Engineer: The target is the TniQ protein, or possibly one domain of it: MGDTFQTLVDRDATPEDAPRLARPLVDWLVTEGIVLADAEPGWALSEHPAHPPGPHWHKAVENARWGSPEGVVVHTERHVFWSNHHDSDAPAAHCPRCAAAVADHSLFSAAIDRWHSTGEGEVDCPACGATVPIPAWDWSDDHMAFAVLGLEFWNWPWLSEAFRARIAEFWPGHRTVFLAGKI

The starting design is a 70-residue minibinder: MLSNVIIRQLAPIVRIKLKRSGSEDDDEEVFRIVKYFLREIPGLPDITDEEIEEVSERVLEIIKEKEEEQ

A model of the two together, with the target as the first chain:
């Protein structure tokens, strides 16, 4: 039996704003009893402390019958978010200027490393020549996101659409993405 | 080759899975976990066993470095 993750990511948060945007959302989760207030080590497949599930964690999920949720990691620094449970059979990065699909992941590796370490990492589109920052590429079916704000739920039953929409309301006007997977 | 950041983010996940299953320092289990994860990522459909071995070795190095710091 594997471990599952479900992550909600704010694609538009800046490093300066991420902690401020996270605070009211985490406070709401605690008030609703969905998570506990203190992040603790050992509650997720993560080196980061994670908020344990609260007494009312079932409010967040479609079906609590089969659940044994673990913690929620709150990311507020640059992080590569990923998915491996998508319906896509042809994942690629699409240039935001010309829509060309680039499937060769090796073209992005060094720029991803630079983006993570400095905030600056770009790839020139092989089709049109546009210089595009890593977060600005259109990663098909949201299989990747490069951002500074995300909530990562480990071993929770499927998060309901209503819950995911409610979280997105804490980030008005921002693009959000939902990534899920299993390891 | 896969981004160093991605490898560094993957390593603690693998380490914790190994500890939970009692398979600490099991090179074959590291390879199996890494292969499962990388073959399931969209955008890496043709990743080779050689690349998976390289990532697995890097993951093992990161795990061992963490243990030596203790």
């Amino acid at each position: 039996m594997g471990d599952t993750f479900q992550t909600l990511v704010d694609r538009d948060a800046t490093p300066e704003d991420a902690p401020r945007l996270a605070r009211p959302l985490v406070d709401w989760l605690v008030t609703e009893g969905i998570v506990l207030a203190d992040a603790e080590p050992g509650w997720a497949l993560s080196e980061h402390p994670a908020h344990p599930p609260g007494p009312h964690w079932h409010k967040a999920v479609e079906n609590a019958r089969w659940g044994s949720p673990e913690g929620v990691v709150v990311h507020t620094e640059r992080h590569v978010f990923w998915s491996n449970h998508h319906d896509s059979d042809a994942p690629a990065a699409h240039c935001p200027r010309c829509a060309a699909a680039v499937a060769d992941h090796s073209l992005f590796s060094a720029a991803i490393d630079r983006w993570h370490s400095t905030g600056e990492g770009e790839v020139d589109c092989p089709a049109c020549g546009a210089t595009v920052p890593i977060p600005a590429w259109d990663w098909s079916d949201d299989h990747m996101a490069f951002a500074v704000l995300g909530l990562e739920f480990w071993n929770w039953p499927w998060l309901s659409e209503a819950f995911r929409a409610r979280i997105a309301e804490f980030w008005p006007g921002h693009r959000t993405v939902f990534l899920a997977g299993k390891i | 080759m896969l981004s160093n950041v991605i490898i560094r983010q993957l390593a603690p996940i693998v380490r914790i899975k190994l500890k939970r299953s009692g398979s600490e320092d099991d090179d074959e289990e590291v390879f199996r976990i890494v292969k499962y994860f990388l073959r399931e990522i969209p955008g890496l459909p043709d990743i080779t066993d050689e690349e998976i071995e390289e990532v697995s070795e890097r993951v093992l190095e990161i795990i061992k470095e963490k243990e030596e710091e203790q």

How does it sit?

Analyst: All structures and binding outcomes here are computed, not measured. Binder helix 1 lays I6 and Q9 against target V80 and W82, and I13 and I16 against target L45, while its K17 and R20 form salt bridges with target D3. Helix 2 brings F37 onto target F5, W82 and I183, and the following loop reaches target H105.

Engineer: Does the V5Y, F37N variant bind less well than the starting design?

Analyst: Yes, it is predicted to bind far less well. Y5 adds a hydrogen bond to target H79, but its neighbour I6 leaves target V80 and W82. N37 keeps target I183 and loses F5 and W82. Crowding in helix 1 or removing a ring from a hydrophobic patch could each be responsible.

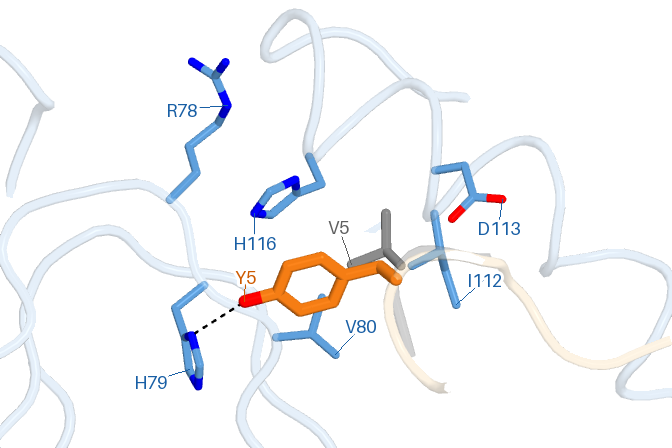
V5Y near target H79, V80 and H116, with the old side chain gray, the new one orange and target residues blue. Each close-up shows one of several predicted models, with close polar atoms joined by dashes; the text follows the consensus of the predictions, so the two can differ.

Engineer: Can you tell me whether I16K with R20I damages the interface?

Analyst: Yes, predicted binding suffers. In helix 1, K16 finds hydrogen bonds to the backbone of target G42 and A44, but I20 only grazes target L45 and cannot replace arginine's salt bridges to D3 and E70. Losing that charge pairing is a likely cost.

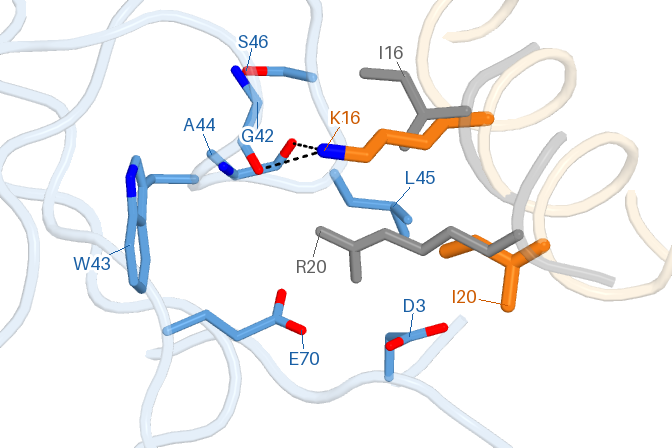
I16K and R20I near target D3, G42, A44, L45 and E70.

Engineer: For S3A, R39K and L44M, which way does binding move?

Analyst: Neither way appreciably, in the predictions. A3 still rests on target S109 and I112, without serine's hydrogen bond to D113. Binder position 39 makes no lasting contact either way, and M44 meets target H105 as leucine does. The starting design remains the running best.

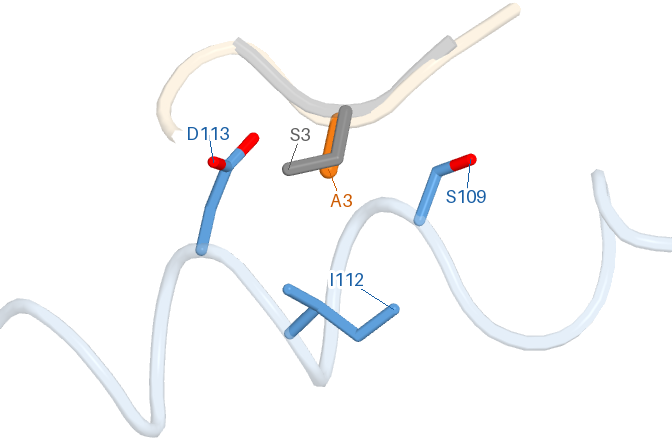
S3A beside target S109, I112 and D113.

Engineer: After L44Y and K66M, how well does it bind?

Analyst: Better, by prediction, and this becomes the running best. Y44 stays on target H105, where an aromatic ring may suit the histidine. In the same loop, G43 gains a backbone hydrogen bond with H105, and I41 reaches target W82. M66, in helix 3, gives up a salt bridge to target E47. The loop seems the likelier source of the gain, though neither substitution is isolated.

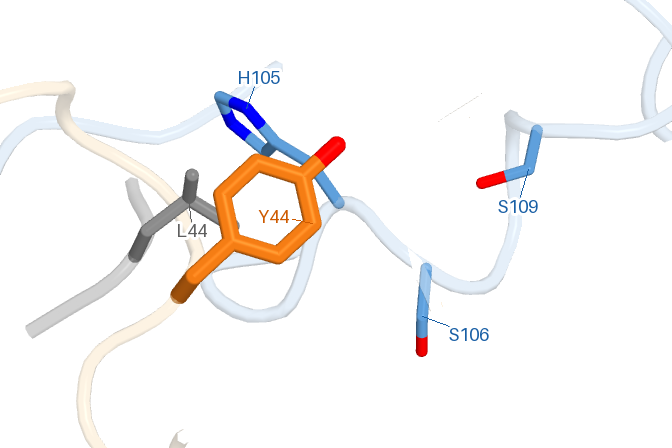
L44Y beside target H105, S106 and S109.

Engineer: What's the effect of S3A with N4P?

Analyst: Neutral, as modelled. Both positions lose their hydrogen bonds to target D113, though P4, at the start of helix 1, still touches it. Binder R8 picks up a salt bridge to that aspartate, which may compensate.

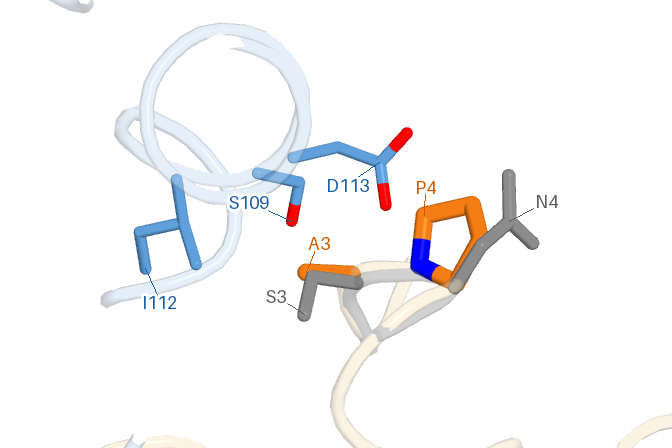
S3A and N4P near target S109, I112 and D113.

Engineer: Does the I6F, I16F, G43D variant bind less well than the running best?

Analyst: Yes, computed binding is much worse. F6 trades target V80 for W82, and F16 extends to target E47. D43 hydrogen-bonds to target H105 and H143, but glycine's backbone pairing with H105 goes, and binder I41 and P42 lose target W82 and H143 respectively. A disturbed loop or excess bulk on helix 1 may outweigh the new bonds.

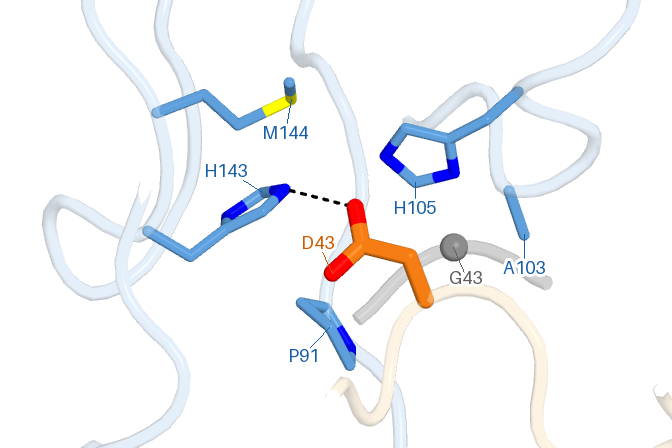
G43D near target H105 and H143.

Engineer: Would S3A, E40H and I41L together damage the interface?

Analyst: No, they are expected to benefit binding, and all three join the running best. L41 reaches target M144 as well as W82, and binder V5, I6 and I33 gain hydrophobic contacts. H40 lies on target N84 as glutamate does. A3 exchanges the bond to target D113 for a backbone bond to S109. Since S3A also appears in neutral designs, leucine's fit is a plausible but unproven explanation.

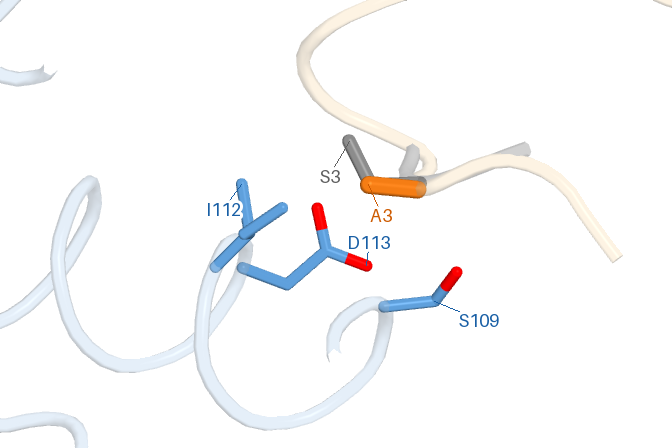
S3A with target S109, I112 and D113.

Engineer: For I6L with G43Y, what is the direction of any change?

Analyst: There is no clear predicted change. L6 adds target M144, and Y43 spreads across target H105, I112, W139 and M144, while binder L41 loses target W82. Gains and losses may cancel, so a broader footprint need not be a better one.

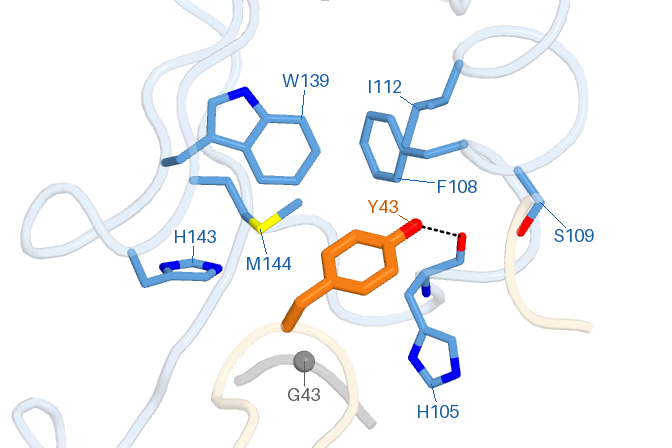
G43Y near target H105, I112, W139 and M144.

Engineer: How well does it bind after Q9L and P12K?

Analyst: Probably about as well as before, the predictions say. L9 cannot make glutamine's hydrogen bonds to target H79 and the V80 backbone, and touches only H79. K12 adds a salt bridge to target E47, perhaps offsetting that loss.

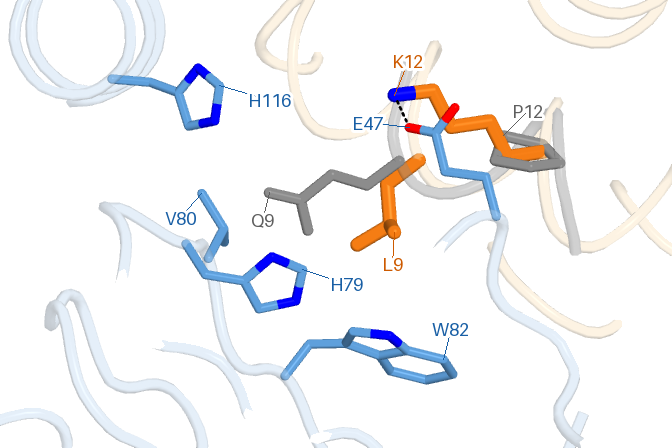
Q9L and P12K near target E47, H79, V80 and W82.

Engineer: What's the effect of I16W with F37W?

Analyst: Negative, by prediction. W16 keeps target L45 and bonds to the S46 backbone, and W37 keeps target W82 and I183. However, binder I6 loses W82 and binder I33 loses I183, suggesting that the larger rings disturb the surrounding fit.

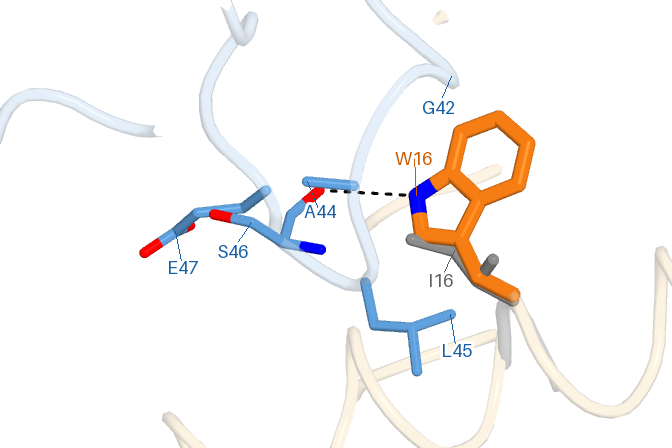
I16W near target G42, L45 and S46.

Engineer: Does the I16V, H40N variant bind less well than the running best?

Analyst: No, about as well, as modelled. The smaller V16 lets go of target S46 but holds L45, and N40 sits on target N84 like histidine. Neither trimmed side chain appears to lose anything essential.

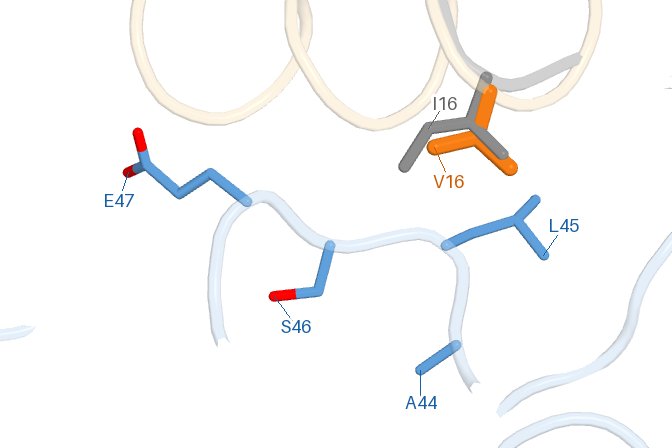
I16V beside target L45 and S46.

Engineer: Can you say whether A3G with Y44V harms the interface?

Analyst: Yes, binding is expected to suffer. G3 loses target I112 and the backbone bond to S109, while V44 no longer holds target H105. Binder L41 also slips off target W82. Both replacements may be too small for their sites.

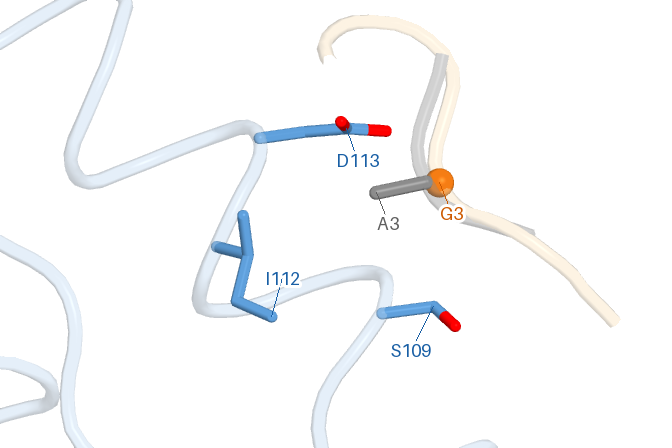
A3G beside target S109, I112 and D113.

Engineer: Which direction does binding take with Q9L, I16H and F37E?

Analyst: Sharply downward in the predictions, and the binder shifts position. L9 loses glutamine's hydrogen bonds, H16 gains one to target D3, and E37 abandons target W82 and I183. Because Q9L is tolerated alongside P12K, putting a charge on that hydrophobic patch is the stronger suspect.

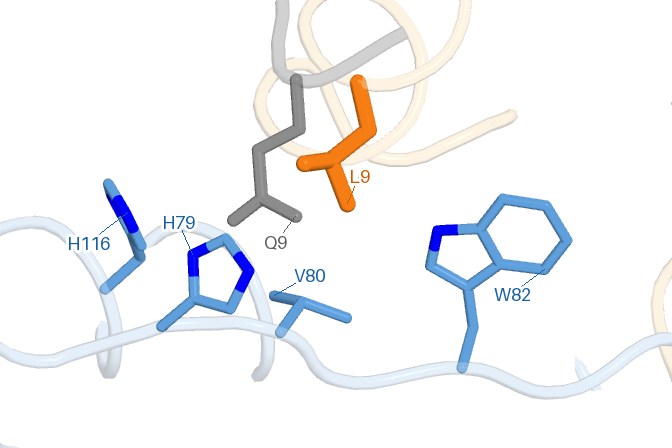
Q9L near target H79, V80 and W82.

Engineer: After I16V and R20K, how does binding fare?

Analyst: It is predicted to stay about level. V16 again holds target L45, and K20 preserves the salt bridges to target D3 and E70. Set against the design containing R20I, this suggests that positive charge matters more than arginine's shape.

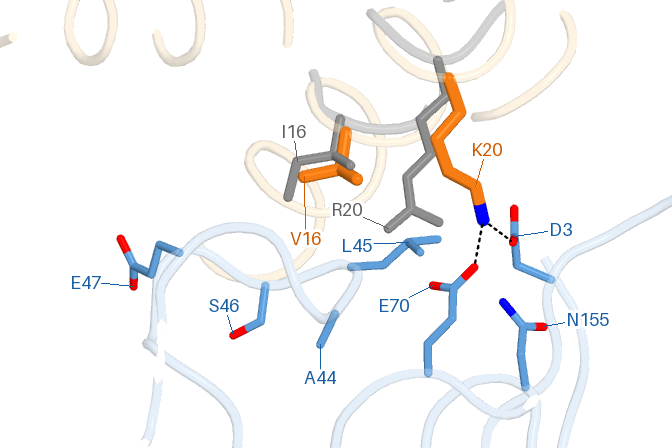
R20K and I16V near target D3, L45 and E70.

Engineer: What do M1F and L41I do to binding?

Analyst: Negative, as computed. F1 retains methionine's backbone bond to target S109, whereas I41 loses both target W82 and M144. Isoleucine branches nearer the backbone and may fit less well than leucine, although M1F could contribute.

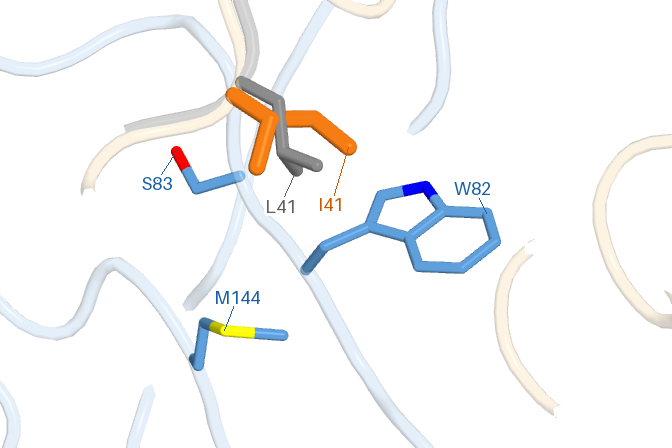
L41I near target W82, S83 and M144.

Engineer: Which design is best overall?

Analyst: The one carrying S3A, E40H, I41L, L44Y and K66M, with a confidently modelled interface and better predicted binding than the start: MLANVIIRQLAPIVRIKLKRSGSEDDDEEVFRIVKYFLRHLPGYPDITDEEIEEVSERVLEIIKEMEEEQ

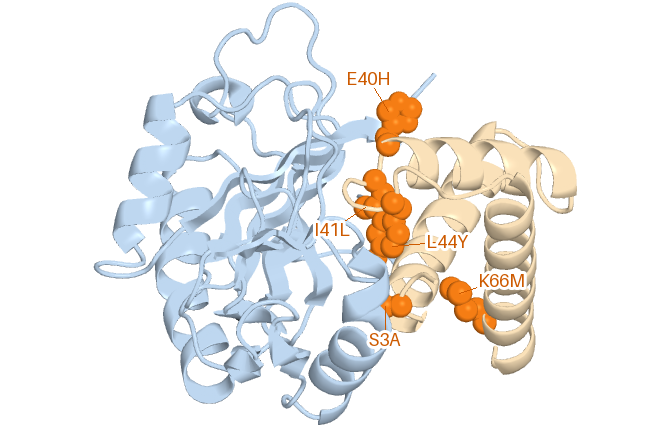
The final complex, with the target pale blue, the binder pale orange and side chains that differ from the start as orange spheres.

Engineer: What does this target want from a binder?

Analyst: The predictions favor moderately sized hydrophobic side chains at binder positions 6, 13 and 16, facing target V80, W82 and L45, and phenylalanine at 37 against target W82 and I183. They favor arginine or lysine at 20 for target D3 and E70, with K17 also pairing with D3. In the loop, they favor leucine at 41 for target W82 and M144, and tyrosine at 44 for target H105.

They disfavor designs with asparagine, glutamate or tryptophan at binder position 37, rings or lysine at 16, aspartate at 43, or positions 3 and 44 shortened together. Because the substitutions come in groups, each single-position preference remains an inference.